# Side-chain substitutions in a minibinder against a bacterial conjugal transfer protein

A phenylalanine on a β-strand marks the site examined here, on a bacterial conjugal transfer protein. A proline lies two positions before it, with an arginine and a lysine elsewhere on the same surface. The binder is a helical design of 80 residues.

Target sequence: MLKKYWIKCPICNGKTRVQVFHNTVLKDFPLFCPKCKLTHIIDVEKLEIVIKNTEKQTFIIYKKGYKNETFT

Starting binder sequence: MPELTAEKALSAVSLALKAFQKQGSDEESQEFAANNISGILEAFEEEQPDRFEEFKREVKRRIRQAFSNYESFFKKLGLD

In silico complex, binder last:
Amino acid sequence: MLKKYWIKCPICNGKTRVQVFHNTVLKDFPLFCPKCKLTHIIDVEKLEIVIKNTEKQTFIIYKKGYKNETFT
Amino acid sequence: MPELTAEKALSAVSLALKAFQKQGSDEESQEFAANNISGILEAFEEEQPDRFEEFKREVKRRIRQAFSNYESFFKKLGLD
């Protein structure tokens, strides 16, 4: 069986609920950190995490009526 | 003012579901999304326990809208 690894938040190093395999490739993955209460957009490859940006949910929410009809 | 509002948390759920759909909606992608959403549920319950039942209903509604085979998703999240 392939071993699973916990993804750590790249900002606070807190454990997230996301697990990956050594060979998992994620691009532009929205990682939610329960400690930060924020979503970080990351790439994952070979258990290496690269943060690309942090989605500030407050600013996204202020764009209510998301142009592609996605909203609460 | 709670740090994790319902709107912020639902936006994070929507991002997780969108990433799942973009990756082809396969079993592995479903697991990443479910684990991500599980973390959101846990954080929201901690921050706003009195609104958690209402929040869970909204999360279920969004999952049902996102894909047709949502029963295993609900089971993984403890939503059924």

All structures and binding effects described here are computed, not observed. Each variant is made from the current lead, initially the starting design, and compared with it.

## Helix 1 and the polar rim

With Lys8 to Glu and Ser38 to Trp, the binder is predicted to bind much like the current lead. Lys8 only grazes target Lys37 and Gln57, whereas Glu8 forms a salt bridge with target Lys56. Trp38 rests against target Arg17, replacing the serine's hydrogen bond. Binder Glu47 gains packing against target Lys37, while binder Leu4 leaves target Phe32, so gains and losses may cancel.

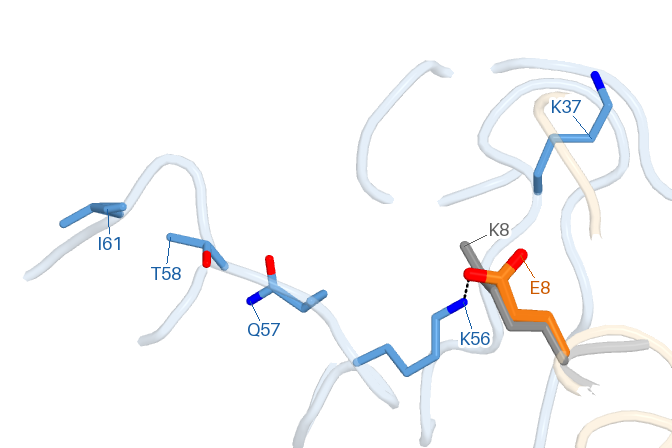
Lys8 to Glu near target Lys37, Lys56 and Gln57, with the old side chain gray, the new one orange and target residues blue. Dashes in these pictures mark polar contacts in a single prediction; the description keeps to bonds found in a majority of the models.

When Ser11 to Arg and Glu42 to Ile modify the binder, its computed affinity holds steady. Arg11 just reaches target Glu55, where serine has no stable contact. Ile42 gives up the salt bridge to target Arg17, suggesting that this pair contributes little.

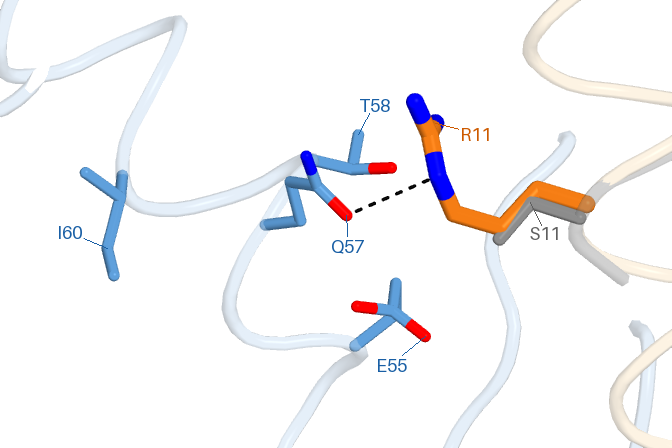
Ser11 to Arg, with target Glu55 and Gln57.

The binder bearing Lys8 to His and Lys22 to Gln performs like the current lead in the predictions. His8 lies against target Lys56, and position 22 stays clear of the target with either residue. Again, a new contact with this lysine brings no evident benefit.

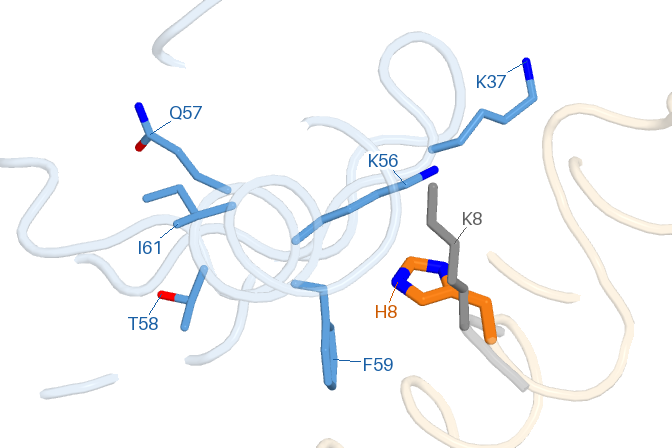
Lys8 to His, with target Lys37, Lys56 and Gln57.

## Along helix 2

Glu28 to Arg has essentially no effect on predicted binding. The glutamate skims target Phe21 and Thr24, and the longer arginine settles against Phe21. That contact alone appears insufficient to matter.

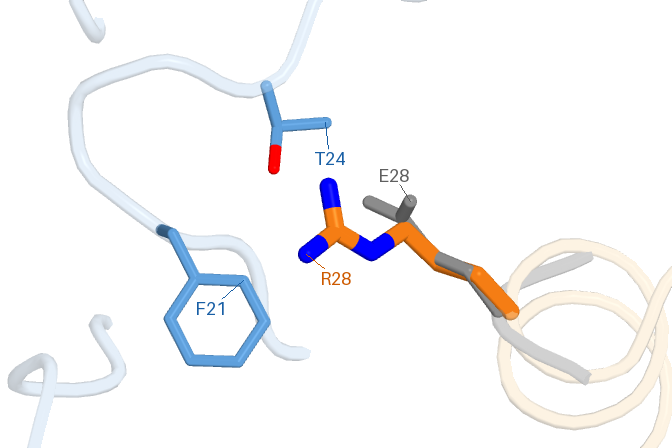
Glu28 to Arg, with target Phe21 and Thr24.

The variant with Asn35 to Val and Ile40 to Val is expected to bind more loosely than the current lead. Val35 keeps contact with target Val18 and adds Arg17, while Val40 still meets target Phe32. However, the binder shifts: its Asn36 loses packing against target Val18 and Phe29, and its Phe32 trades target Thr24 for Val18. Valine's short, branched side chain suits helices poorly and may contribute, though neither substitution is tested alone.

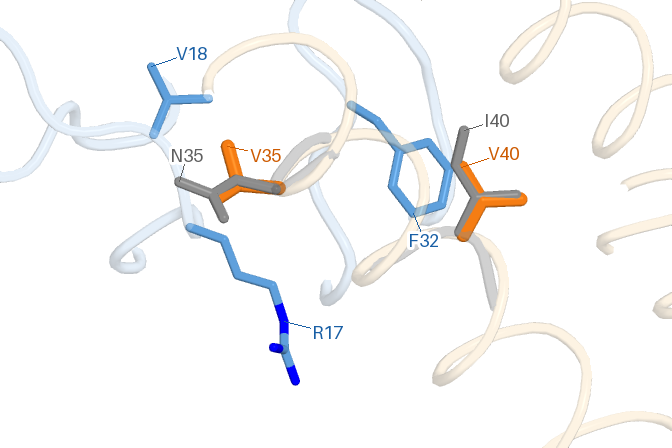
Asn35 to Val and Ile40 to Val near target Arg17, Val18 and Phe32, with the old binder laid onto the new pose.

For Glu28 to Gln with Glu47 to Gly, modelled binding is about that of the current lead. Gln28 remains at the fringe of target Phe21 and Thr24. Gly47 removes a salt bridge to target Lys37, and binder Asn36 loses contact with target Val18, at no apparent cost.

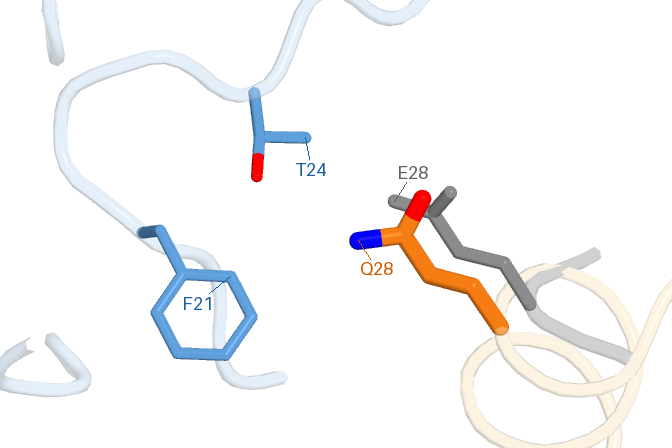
Glu28 to Gln, with target Phe21 and Thr24.

Changing Glu42 to Arg leaves predicted affinity steady. A salt bridge with target Arg17 becomes a close approach of like charges. Such tolerance would fit a position where water screens the interaction.

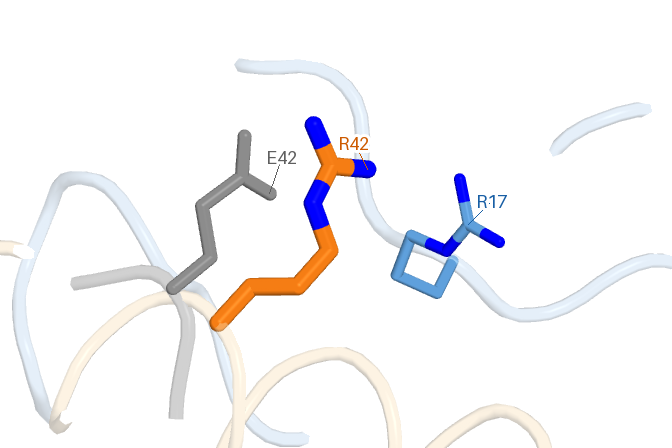
Glu42 to Arg, with target Arg17.

## The target strand around Pro30

The binder bearing Ala19 to His is predicted to outperform the current lead, and takes its place. Alanine touches only target Pro30. Histidine keeps that contact, extends to target Phe29 and hydrogen-bonds to the backbone of target Lys27. Its ring offers both a flat surface and polar nitrogens, which plausibly suits a strand with available backbone groups beside nonpolar side chains.

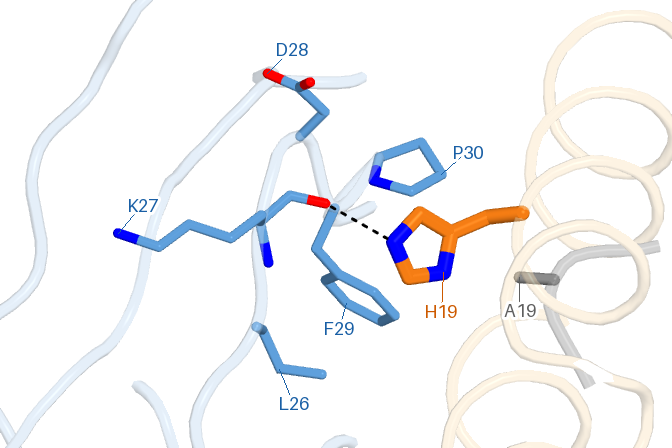
Ala19 to His, with target Lys27, Phe29 and Pro30.

Asn36 to Tyr is strongly unfavorable for computed binding. Asn36 nestles against target Val18 and Phe29 while hydrogen-bonding to the backbone of target Pro30 and Phe32. Tyrosine retains these interactions and adds packing, but the binder moves. Its His19 loses the bond to target Lys27, and its Phe32 leaves target Thr24 and Leu26, gaining Val18. The larger ring seems to fit only at its neighbors' expense.

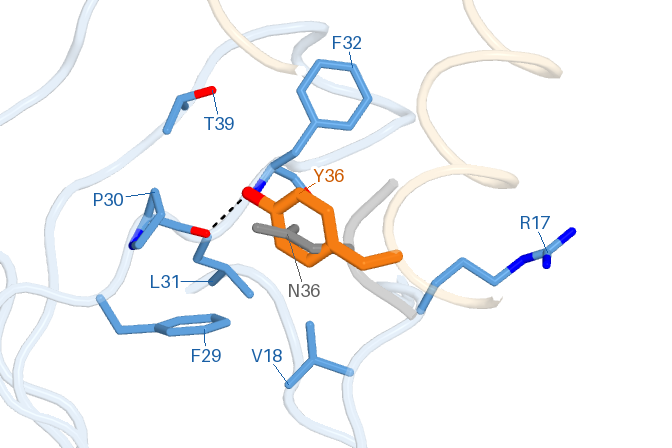
Asn36 to Tyr, with target Val18, Phe29, Pro30 and Phe32.

## The periphery and chain ends

Ala12 to Pro with Glu28 to Asp is expected to give looser binding than the current lead. Position 12 exchanges faint contacts with target Phe32 and Thr39 for packing against Phe59, while Asp28 only brushes target Phe21. The binder repositions, separating its Leu4 from target Phe32 and its Ala43 from target Pro34. Proline may distort helix 1, although its effect is not isolated.

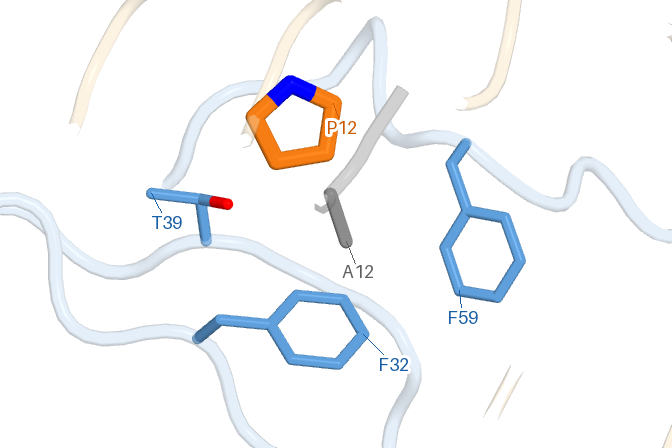
Ala12 to Pro, with target Phe32, Thr39 and Phe59.

With Met1 to Gly and Lys76 to Arg, the binder is predicted to bind more tightly, and both substitutions join His19 in the current lead. Neither position makes a persistent target contact before or after, so the contacts do not explain the gain.

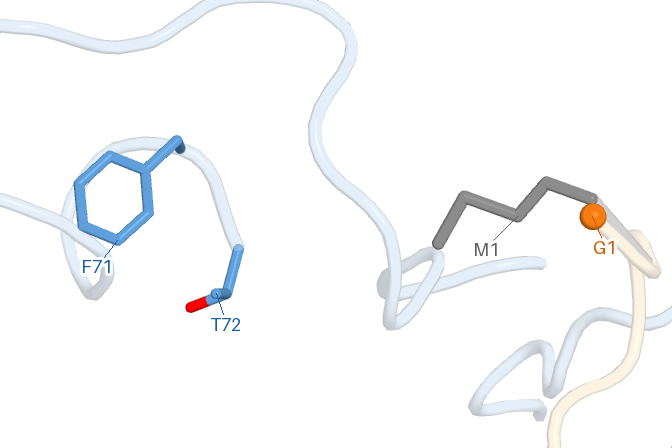
Met1 to Gly, with target Phe71 and Thr72.

After Ser11 to Asn and Glu47 to Asp, computed affinity stays level. Position 11 remains off the interface, and the shorter Asp47 preserves the salt bridge to target Lys37.

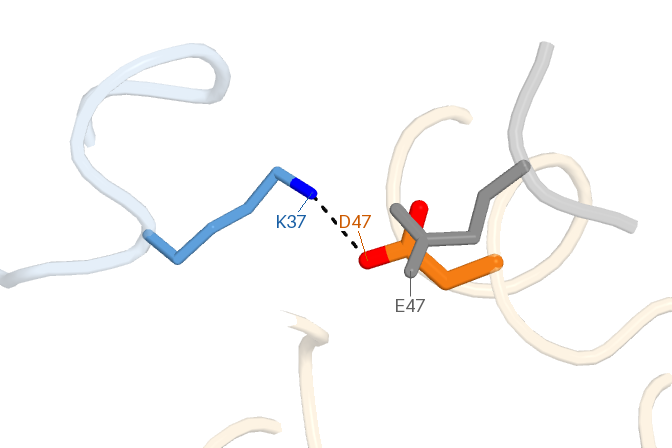
Glu47 to Asp, with target Lys37.

## The nonpolar face and adjoining loop

The binder bearing Gly39 to Tyr and Ile40 to Trp falls far below the current lead in predicted binding. Gly39 lies just within reach of target Arg17, Phe32 and Pro34, and Ile40 sits against that phenylalanine. The variant cannot be placed reliably on the target, so its contacts are unknown. Large rings may leave too little room for helix 2 to approach.

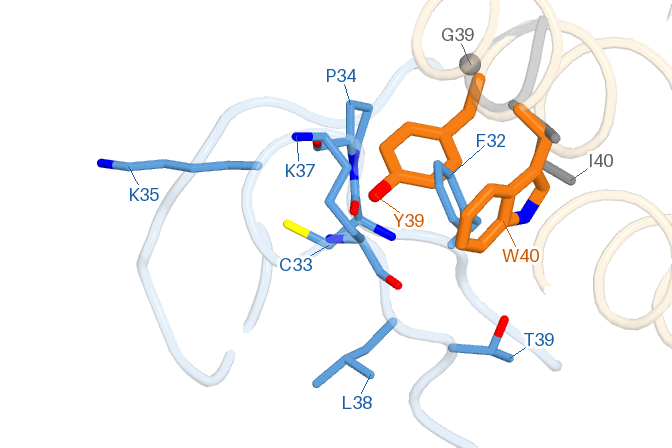
Gly39 to Tyr and Ile40 to Trp near target Phe32 and Pro34, with the variant laid onto the earlier design's pose.

Leu15 to Ala with Glu42 to Pro is computed to be highly unfavorable. Ala15 still touches target Pro30, but offers less nonpolar surface. Pro42 loses the salt bridge to target Arg17, and neighboring binder Ala43 parts from target Pro34. Because isoleucine and arginine are tolerated at position 42, helix disruption by proline, the smaller residue at 15, or both are likelier causes than the missing charge.

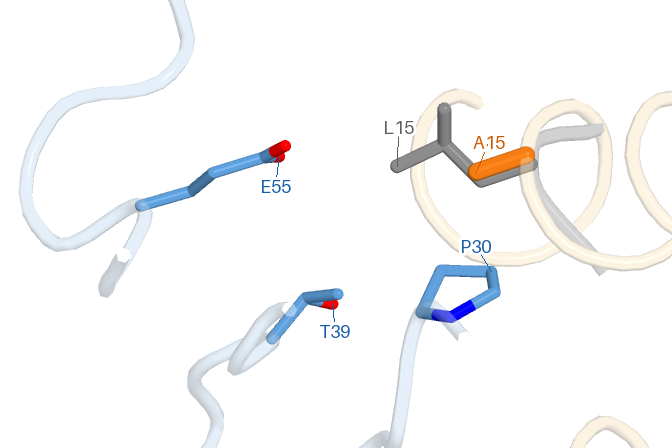
Leu15 to Ala, with target Pro30, Thr39 and Glu55.

The variant with Glu28 to Arg and binder Phe32 to Tyr is expected to bind more tightly than the current lead, and both substitutions are carried forward. Tyr32 preserves the ring's contacts with target Val20, Thr24, Leu26 and Phe29, reaches Gln19 and adds a hydrogen bond to Thr24. Where Glu28 hardly meets the target, Arg28 lies against target Phe21 and hydrogen-bonds to Asn23. Binder Asn35 and Ala43 lose contact with target Val18 and Lys37, respectively. Since Arg28 alone is neutral in an earlier lead, the gain may come from the tyrosine or from the pairing.

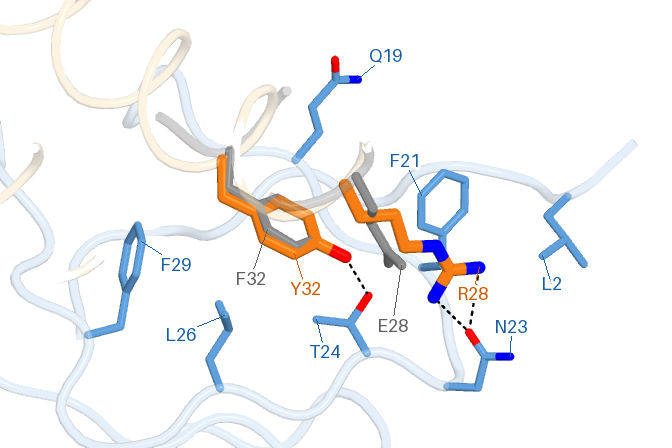
Binder Phe32 to Tyr and Glu28 to Arg, with target Gln19, Phe21, Asn23 and Thr24.

## The strand backbone and its flanks

With Asn36 to Lys, the binder is predicted to bind far more loosely, and no dependable bound arrangement emerges. Asparagine's compact amide can both donate and accept hydrogen bonds, suiting the target backbone at Pro30 and Phe32. Lysine's side chain is longer, charged and only a donor. Together with the tyrosine result, this suggests that both size and bonding geometry matter here.

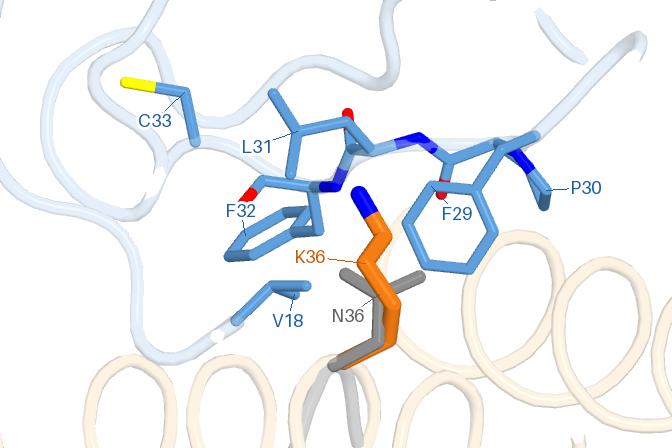
Asn36 to Lys near target Val18, Phe29, Pro30 and Phe32, with the variant laid onto the earlier design's pose.

When Glu3 to Trp and His19 to Arg are introduced, modelled affinity falls sharply. Trp3 forfeits the glutamate's packing and salt bridge with target Lys37 and merely grazes Cys36. Arg19 bonds to the backbone of target Asp28 as well as Lys27 and still touches Pro30, but lacks histidine's contact with Phe29. The salt bridge from binder Glu42 to target Arg17 also disappears. Either substitution could be responsible, and the added hydrogen bond does not compensate.

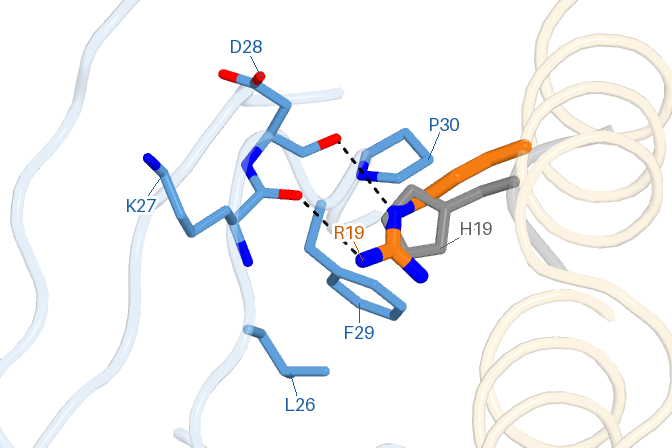
His19 to Arg, with target Lys27, Asp28, Phe29 and Pro30.

The binder bearing Glu7 to Lys and Leu15 to Ile is predicted to perform like the current lead. Position 7 moves from a glancing contact with target Phe59 to packing against Tyr62 and Glu69, and binder His19 gains a bond to the backbone of target Asp28. Ile15 maintains contact with target Pro30, consistent with a similarly sized nonpolar residue serving equally well.

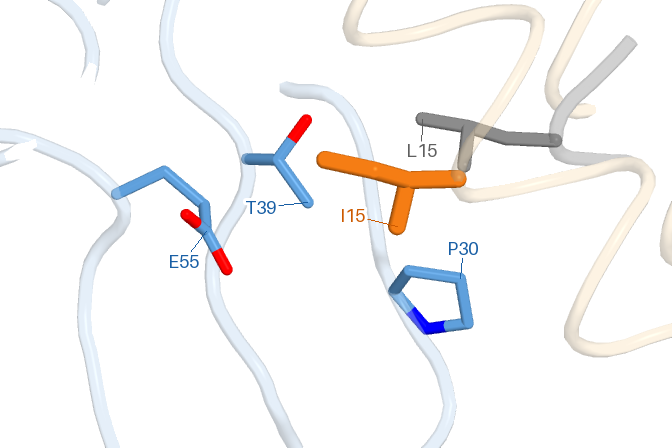
Leu15 to Ile, with target Pro30, Thr39 and Glu55.

Glu7 to Asn with Glu47 to Arg has no appreciable effect on computed binding. Asn7 makes no lasting target contact. Arg47 lies against target Lys37, putting a like charge where there was a salt bridge. As glycine and aspartate are also tolerated, charge at position 47 appears to matter little.

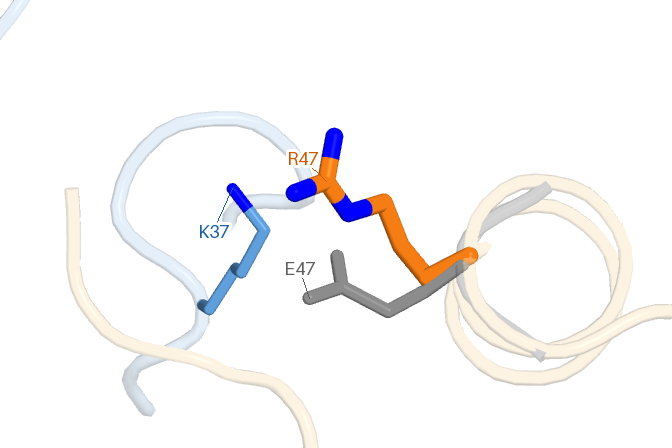
Glu47 to Arg near target Lys37, with the old binder laid onto the new pose.

## The assembled interface

The best design overall carries Met1 to Gly, Ala19 to His, Glu28 to Arg, Phe32 to Tyr and Lys76 to Arg. Its predicted binding is far better than that of the starting design, and its interface is modelled with confidence.

Final binder sequence: GPELTAEKALSAVSLALKHFQKQGSDERSQEYAANNISGILEAFEEEQPDRFEEFKREVKRRIRQAFSNYESFFKRLGLD

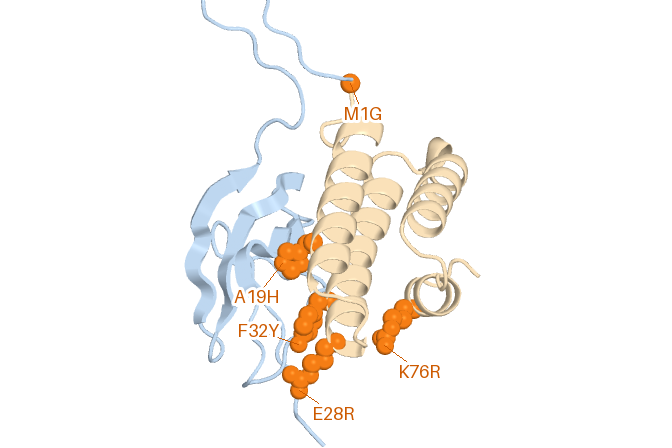
The final complex, with the target pale blue, the binder pale orange and side chains that differ from the start as orange spheres.

The predictions favor a binder that hydrogen-bonds to the target backbone from Lys27 to Phe32 while covering the nonpolar side chains alongside. On the binder, this means a compact amide, asparagine, at position 36 and histidine at 19. Tyrosine at 32, together with arginine at 28, extends packing and hydrogen bonding onto the target loop at Asn23 and Thr24. Leucine or isoleucine at binder position 15 covers target Pro30, while binder Leu4, Ile40 and Ala43 surround target Phe32.

The salt bridges from binder positions 42 and 47 each appear dispensable, and new contacts from positions 7, 8 and 11 bring no predicted gain. Binder Glu3 is prudently kept, since its only replacement comes in a variant predicted to be much weaker. The predictions disfavor bulky or long, charged residues at position 36. On the less specific evidence of paired substitutions, they also disfavor large aromatics at 39 and 40, valines at 35 and 40, alanine at 15, arginine at 19 and proline within either interface helix.